# Designing an antibody against a RelE/ParE family toxin

The target is a RelE/ParE family toxin from a type II toxin-antitoxin system of Methanosalsum natronophilum. Its site combines strands, adjoining loops and one face of a helix rich in charged residues.

Target sequence: MKRITVNISNEAYSTLNEYKAINDLETVDDALDQIILTHTEHILPKKRIYKDIYYEIVKEDNIWTVKYYKLNSSENLEQLPTVHRHINRPPEEEIKQDIDRSFYSKESS

Starting antibody Fv: VH: EVQLQQSGAEVVRSGASVKLSCTASGFTLSDFDIHWVKQRPEKGLEWIGWIDTDGDIKYVPKFQGKATMTADTSSNTAYLQLSSLTSEDTAVYYCNAVEDGKPNALDYWGQGTLVTVSA VL: DIVMTQSQKFMSTSVGDRVSITCKASQNVGFTVAWYQQKPGQSPKLMIYSADRRYTGVPDRFTGSGSGTDFTLTISNMQSEDLADYFCQQANGFPVTFGAGTKLELK

Folding the sequences together gives this model.
Amino acid sequence: MKRITVNISNEAYSTLNEYKAINDLETVDDALDQIILTHTEHILPKKRIYKDIYYEIVKEDNIWTVKYYKLNSSENLEQLPTVHRHINRPPEEEIKQDIDRSFYSKESS
Amino acid sequence: EVQLQQSGAEVVRSGASVKLSCTASGFTLSDFDIHWVKQRPEKGLEWIGWIDTDGDIKYVPKFQGKATMTADTSSNTAYLQLSSLTSEDTAVYYCNAVEDGKPNALDYWGQGTLVTVSA
Amino acid sequence: DIVMTQSQKFMSTSVGDRVSITCKASQNVGFTVAWYQQKPGQSPKLMIYSADRRYTGVPDRFTGSGSGTDFTLTISNMQSEDLADYFCQQANGFPVTFGAGTKLELK
């Protein structure tokens, strides 16, 4: 569990408490956690893009897997055979470096 | 300043149990994945398992039942308990902290605790 | 389990030499490999992470390389303080595993 300290508007805090009450949750922390987790696709796109490579980050059995995709000739996303696994969630910087090293290494800038 | 201070060396009898501690200073323990590693001179480094930042625990199968990892957020201390000690448990034990969202590597090491199992 | 193999257990070297320590993974681990230095009586120290990235404070003479299954730690212009055990480690999957180590010795 991560502990953070943040400043939010009074309106945002009031909304969190209302969400907590409607959903019969014990704490504002539970409300915030549930809001973030149930709205992930509105907050973060499921697949992100760097150069022409789409990628997604999935946690499966405590392992973080990065899957890579590229548009095919029919403009559909096709999963690439490359998959990277990490015991910790990789930061975006590391994923971009892995894309550069995996798919663009022969064309160094 | 991030530091991990481990408990002192232990000499314990075969068949007994021992509980090792690892106290964090300069950071909040629950913000880090806590790993435990065993080292014997001729056997190298062996990963025991980890407690992740969500409190989920995973053990390497050979340590399941041998090792018990816990953490106490109020004292900022992680614990490793070793049970049914044998001579194979004589080793140095390290705790490690890995910050979530940082490189997948063990960058913060405790100083190690020597456990010696006597007959 | 992913086995990390360091085929050379000992390497004899001299100050000023270029030394390369190898590590082979039993399966593809991408770039998720780290290298550690350990001197007698001390905890291991992180030197290289993500295959080729130097950790903070690590001298430029230490270089990591490789991907997939074959990894190398290279020390250019070897110094006397570089005499130590060196271990590779993968963090691609459960469980985390280490190589058996390579000890650098003076000729």

Residues labelled heavy or light are the antibody's, and all others are the target's. Numbering is sequential along each chain. Every structure and binding change here is computed from predicted interfaces, not measured.

## Design 1

What happens when heavy T53W and K58H in CDR-H2 join light F31S in CDR-L1 and light A51D in CDR-L2?

Result: Computed binding goes down, and the starting design stays. With no reliable placement for this variant, only the old contacts offer clues. Heavy Thr53 bonds backbone to backbone with Met1, heavy Lys58 rests against Asn62, and light Ala51 grazes Arg101. Light Phe31 covers His84, Asp98 and Arg101, which serine probably cannot do, but any of the mutations could contribute.

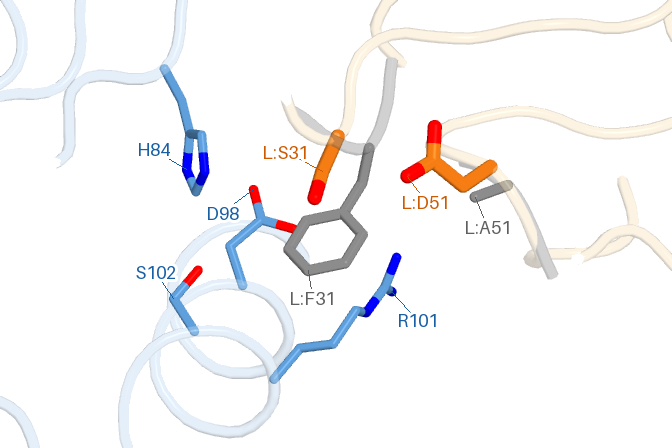
Light F31S and A51D near His84, Asp98 and Arg101, with old side chains gray, new ones orange and target residues blue. Here and below, any dashes link polar atoms that lie close in one sampled model; the text goes by what most predictions agree on, which may be fewer bonds.

## Design 2

How do heavy D31E in CDR-H1 and heavy D54K in CDR-H2 fare?

Result: The pair ranks lower and is dropped. Originally, heavy Asp31 lies against Lys2, and heavy Asp54 brushes Met1 and Lys59. The new arrangement is uncertain, though a positive charge near Lys59 may be repelled.

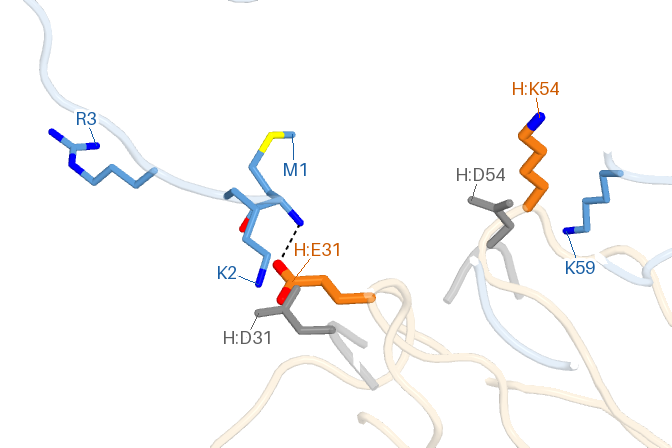
Heavy D31E and D54K beside Met1, Lys2 and Lys59.

## Design 3

What if heavy V98L and D100E each lengthen a CDR-H3 side chain?

Result: Computed binding goes up, making this the best design so far. Heavy Leu98 loses valine's faint contact with Asn88. Heavy Glu100 skims Lys2 and Asn88, where aspartate skims Lys2 and Arg89. These marginal contacts explain little, so the benefit may be indirect: light Ser50 gains a hydrogen bond to Glu94.

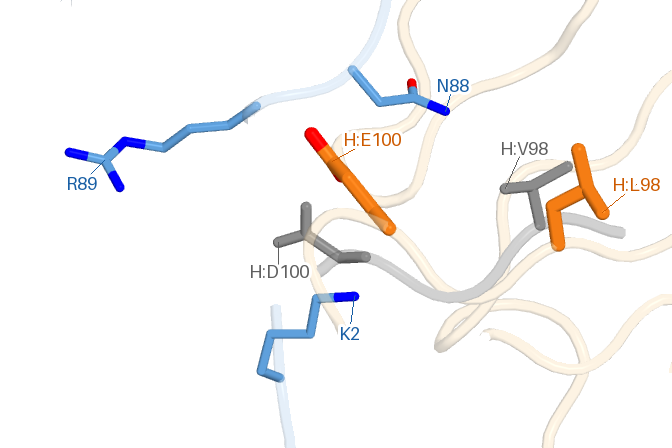
Heavy V98L and D100E with Lys2, Asn88 and Arg89.

## Design 4

Does light F94L, exchanging a ring for a branched side chain in CDR-L3, help or hurt?

Result: It gives a better predicted binder and is kept. Light Leu94 preserves phenylalanine's contact with Ile63 and also reaches Ile87. Leucine's shape plausibly fits this hydrophobic patch more comfortably than a flat ring.

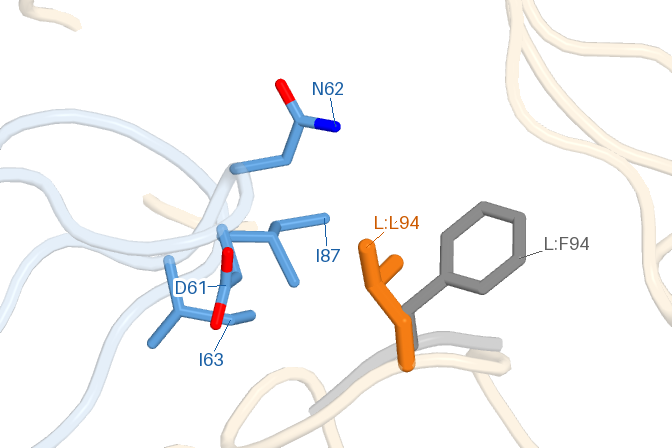
Light F94L beside Ile63 and Ile87.

## Design 5

What follows from heavy S30T and W50R with light F31L and A91T, spread over four loops?

Result: The design ranks far lower and is discarded. In CDR-H2, heavy Arg50 trades tryptophan's packing against Ile87 for hydrogen bonds to the Asn62 and Ile87 backbones. Light Thr91 still touches Ile87 but lacks alanine's backbone bond to it. Light Leu31 loses His84, and heavy Thr30 loses a faint touch on Met1.

Hydrogen bonds to Lys2, Arg85 and Arg101 also disappear. A new salt bridge from heavy Asp52 to Lys59 apparently cannot offset such scattered losses.

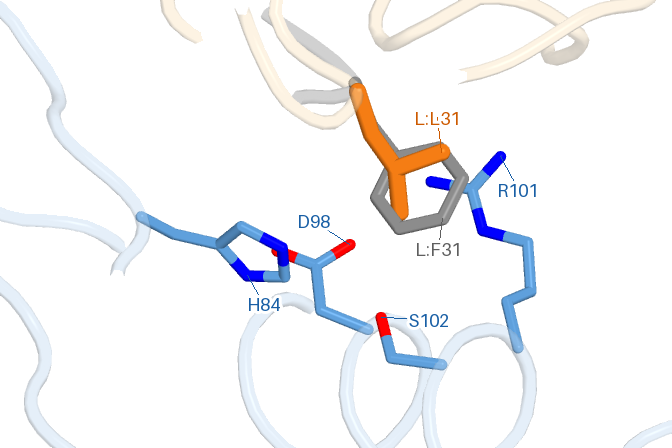
Light F31L with His84, Asp98 and Arg101.

## Design 6

What does light G93Y do in CDR-L3?

Result: Computed binding falls sharply, so light Gly93 stays. The glycine lies just within reach of Ile63 and Ile87, while the tyrosine variant cannot be placed reliably. The ring may lack room, or the loop may need glycine's backbone freedom.

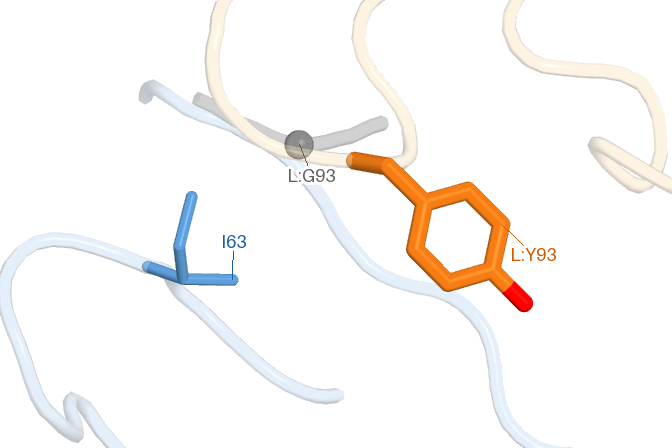
Light G93Y near Ile63, with the variant laid onto the earlier design's pose.

## Design 7

How does the same exchange fare in CDR-L1, as light G30Y?

Result: This is a poorer predicted binder and is set aside. Where glycine only brushes His84, light Tyr30 presses against Thr82 and His84, and the heavy chain gains contacts too. However, light Phe31 loses Asp98 and light Leu94 loses Ile87. The added ring may shift more useful packing out of place.

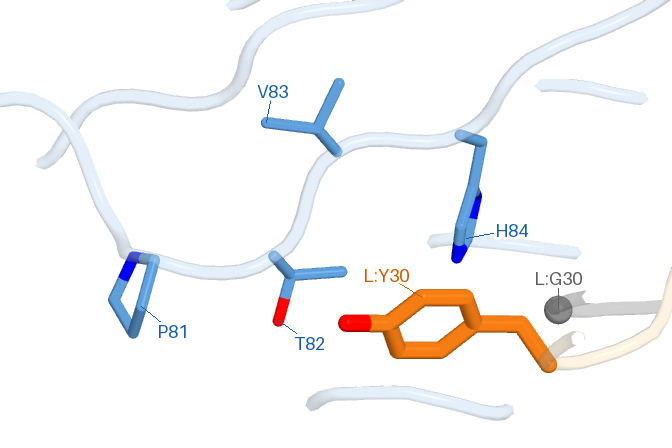
Light G30Y beside Thr82 and His84.

## Design 8

What comes of placing a large aromatic residue in CDR-H1 with heavy D33W?

Result: Computed binding is essentially unchanged, and the mutation is not kept. Heavy Asp33 hydrogen-bonds to Asn88, whereas tryptophan only grazes Ile87 and Asn88. The backbone bond from heavy Asp31 to Lys2 also goes, suggesting that neither bond is essential.

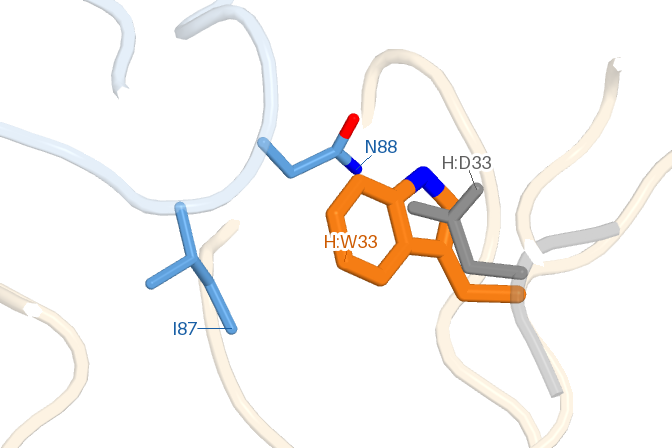
Heavy D33W with Ile87 and Asn88.

## Design 9

What if heavy N104H in CDR-H3 accompanies light F31L in CDR-L1?

Result: The pair ranks far below the best design so far and yields no dependable complex. Heavy Asn104 lies against His86 and Asn88 and bonds to the Ile87 and Asn88 backbones, a geometry histidine may not reproduce. Light Phe31 also gives up the ring that covers His84, so the cause cannot be isolated.

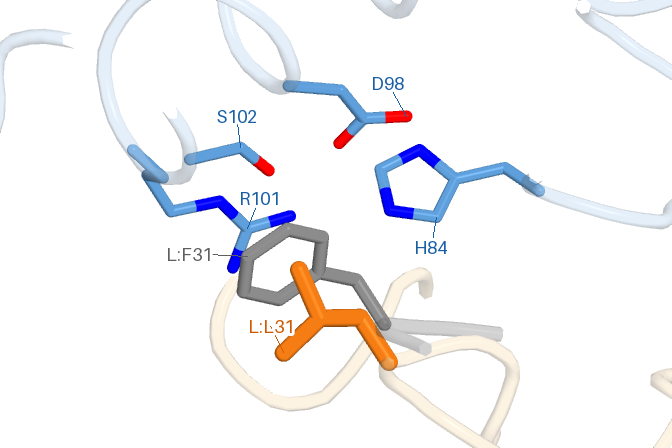
Light F31L near His84, Asp98 and Arg101.

## Design 10

What does removing a methyl group from CDR-L1 with light T32S do?

Result: Computed binding goes up, and the mutation carries forward. Light Ser32 keeps threonine's hydrogen bond to the Arg85 backbone. Elsewhere, heavy Trp50 meets Asn62, heavy Leu98 meets Ile87, and the heavy Lys102 backbone bonds to Asn88. Some contacts lapse, including that of light Leu94 with Ile87. The smaller side chain may let the interface resettle while retaining its hydroxyl.

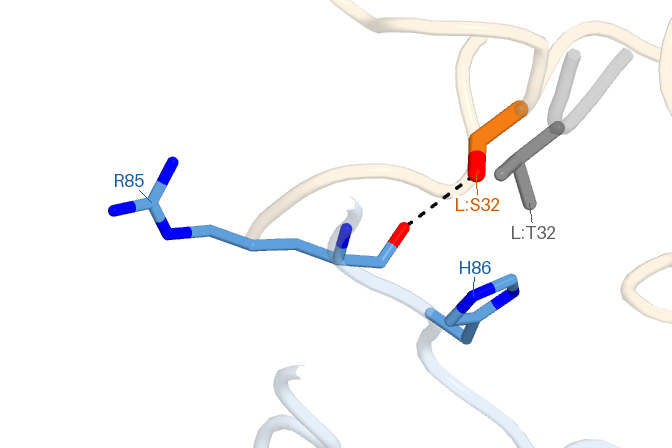
Light T32S beside Arg85 and His86.

## Design 11

Where do heavy D31S and L98I with light S32D and L94F, in both chains' first and third CDRs, lead?

Result: They make a much poorer predicted binder, with no trustworthy placement, and are dropped. Beforehand, heavy Asp31 grazes Lys2, heavy Leu98 contacts Ile87 and Asn88, and light Leu94 contacts Ile63. Aspartate may be unable to replace the hydroxyl of light Ser32 at the Arg85 backbone, and light L94F undoes an earlier gain. Their separate effects are unknown.

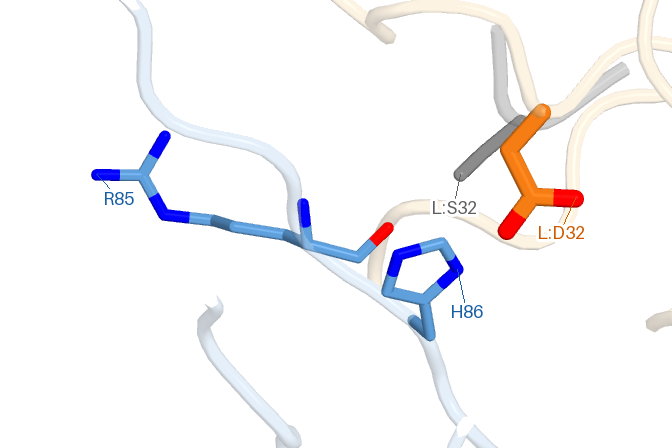
Light S32D with Arg85 and His86.

## Design 12

How about heavy D52S and D56W in CDR-H2, light F31V in CDR-L1 and light N92T in CDR-L3?

Result: Computed binding drops steeply, and none is kept. The new contacts cannot be read reliably. Of the old residues, heavy Asp56 has no stable partner, heavy Asp52 skims Lys59 and Asn62, and light Asn92 skims Ile63, Arg85 and His86. Only light Phe31 is firmly packed, making its loss a plausible but unproven cause.

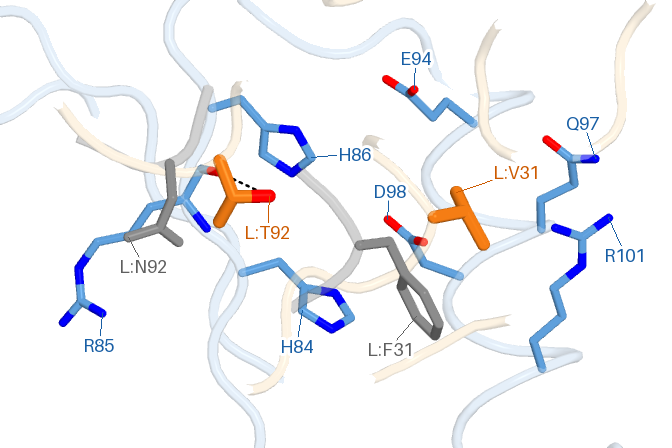
Light F31V and N92T near His84, Arg85, Asp98 and Arg101.

## Design 13

What happens with heavy D56E in CDR-H2, light G30P and S32Y in CDR-L1, and light A91P in CDR-L3?

Result: The combination ranks far lower and is discarded. New contacts abound: light Tyr32 engages His84, His86 and Asp98, light Pro30 settles against His84, heavy Glu56 brushes Asn62, and heavy Glu100 forms a salt bridge with Arg89.

Yet hydrogen bonds to the target's backbone vanish: light position 32 to Arg85, light position 91 to Ile87, and heavy Asn104 to Asn88. These may matter more than the additions, and the prolines may distort their loops.

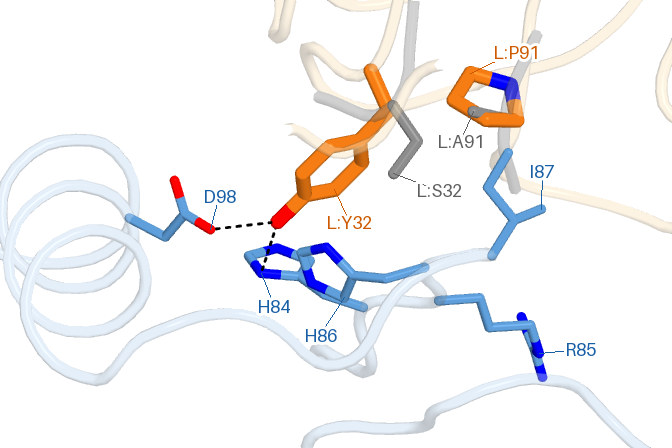
Light S32Y and A91P with His84, Arg85, His86, Ile87 and Asp98.

## Design 14

How does light S50E in CDR-L2 fare alongside light L94F in CDR-L3?

Result: This much poorer predicted binder is set aside, its orientation unresolved. Light Ser50 hydrogen-bonds to Glu94 and, through its backbone, to Arg101. A glutamate there could be repelled by Glu94 and nearby Asp98. Exchanging the favored light Leu94 beside Ile63 may add to the cost.

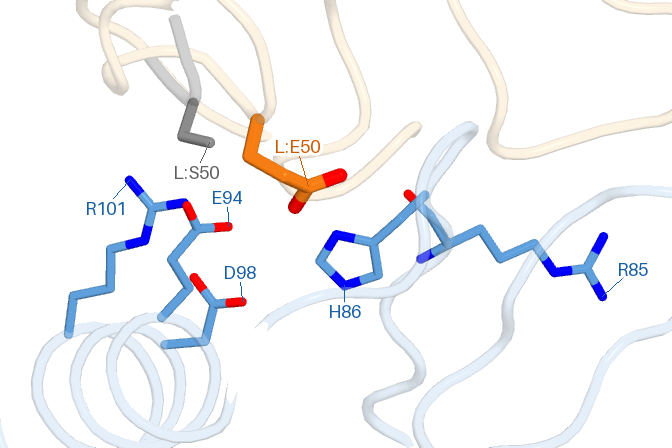
Light S50E near Glu94, Asp98 and Arg101.

## Design 15

What do heavy S30T and D33N in CDR-H1 do together with light F31Y in CDR-L1 and light N92Y in CDR-L3?

Result: The design ranks higher and becomes the best design so far. Light Tyr31 retains phenylalanine's packing against His84, Asp98 and Arg101, and adds hydrogen bonds to Ser102 and the Arg101 backbone. Light Tyr92 lies against Arg85, which asparagine only grazes.

Heavy Thr30 remains without a stable partner, while heavy Asn33 brushes Ile87 and Asn88 where aspartate by now has no lasting contact. The tyrosines seem the likelier contributors, though neither is introduced alone.

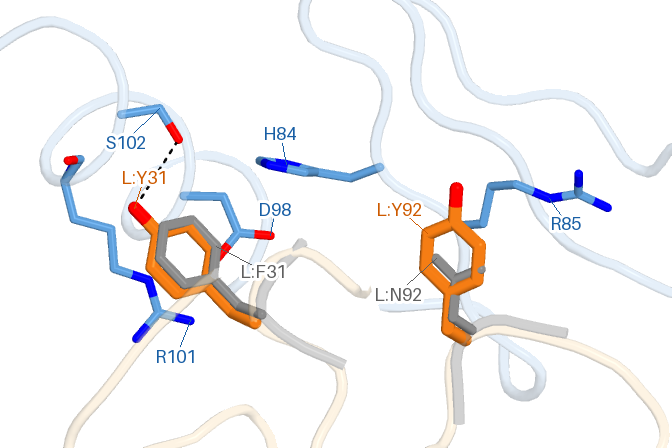
Light F31Y and N92Y with His84, Arg85, Asp98, Arg101 and Ser102.

## Design 16

What is the effect of heavy G101H in CDR-H3?

Result: Computed binding goes down, so heavy Gly101 remains. Glycine bonds backbone to backbone with Arg89, whereas histidine merely skims it, and light Tyr31 also loses Asp98. Glycine probably allows the backbones to approach closely.

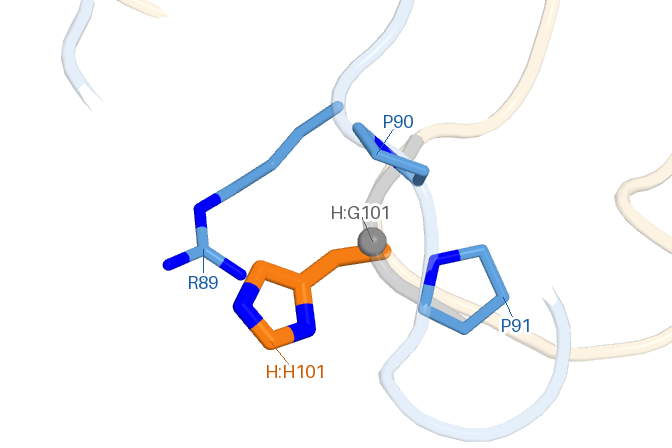
Heavy G101H beside Arg89, Pro90 and Pro91.

## Design 17

What if light Y92G removes a CDR-L3 side chain?

Result: The design ranks far lower, and the tyrosine stays. Light Gly92 has only glancing contact with Ile63 and Arg85, although light Leu94 regains Ile87. The loss suggests that the ring's packing against Arg85 matters, though glycine may also loosen the loop.

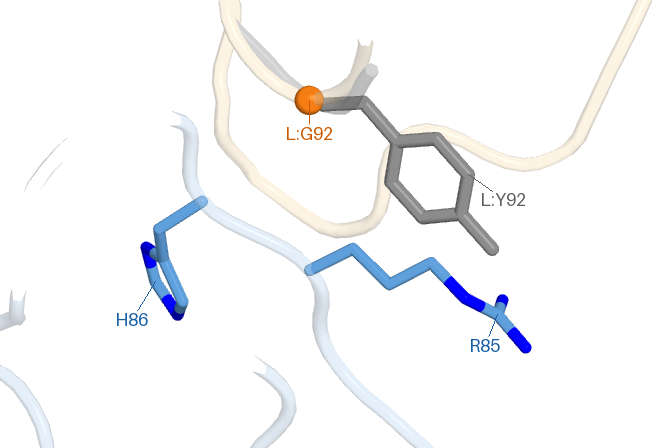
Light Y92G with Arg85 and His86.

## What this target wants

Design 15 is the overall best, a far better predicted binder than the start, with a confidently modelled interface. It carries heavy S30T, D33N, V98L and D100E, and light F31Y, T32S, N92Y and F94L.

Final sequences: VH: EVQLQQSGAEVVRSGASVKLSCTASGFTLTDFNIHWVKQRPEKGLEWIGWIDTDGDIKYVPKFQGKATMTADTSSNTAYLQLSSLTSEDTAVYYCNALEEGKPNALDYWGQGTLVTVSA VL: DIVMTQSQKFMSTSVGDRVSITCKASQNVGYSVAWYQQKPGQSPKLMIYSADRRYTGVPDRFTGSGSGTDFTLTISNMQSEDLADYFCQQAYGLPVTFGAGTKLELK

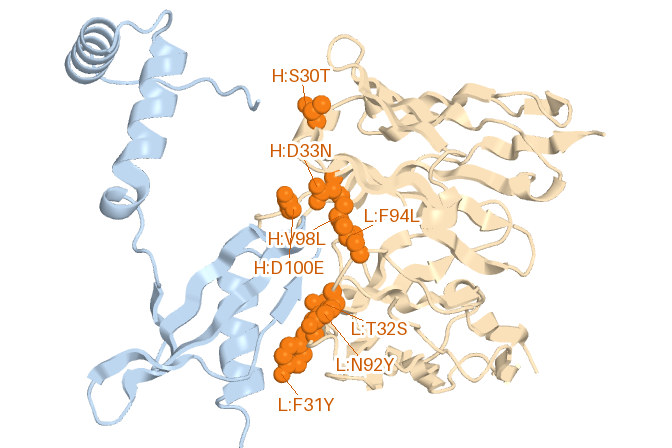
The final complex, with the target pale blue, the antibody pale orange and side chains that differ from the start as orange spheres.

The predictions favor small residues that hydrogen-bond to the target's backbone: light Ser32 at Arg85, light Ala91 at Ile87 and heavy Gly101 at Arg89. Heavy Leu98 and Glu100 support this stretch by packing against Asn88. The neighboring hydrophobic patch suits heavy Trp50 against Ile87 and light Leu94 against Ile63.

They also favor aromatic rings at light positions 31 and 92, with tyrosine spanning His84 and the helix at the former and covering Arg85 at the latter. Polar partners complete the modelled interface: light Ser50 meets Glu94, light Asp52 pairs with Arg101, light Arg53 bonds to Gln97, and heavy Asp52 and Asp54 pair with Lys59.

Single mutations argue against bulky replacements for light Gly30, light Gly93 and heavy Gly101, and against stripping light Tyr92 to glycine. Combined mutations argue more tentatively against removing the ring at light position 31, placing acids at light positions 32 or 50, and replacing light Ala91, heavy Trp50 or heavy Asn104. Overall, the predictions favor preserving the close fit along Arg85 to Arg89 over simply adding contacts.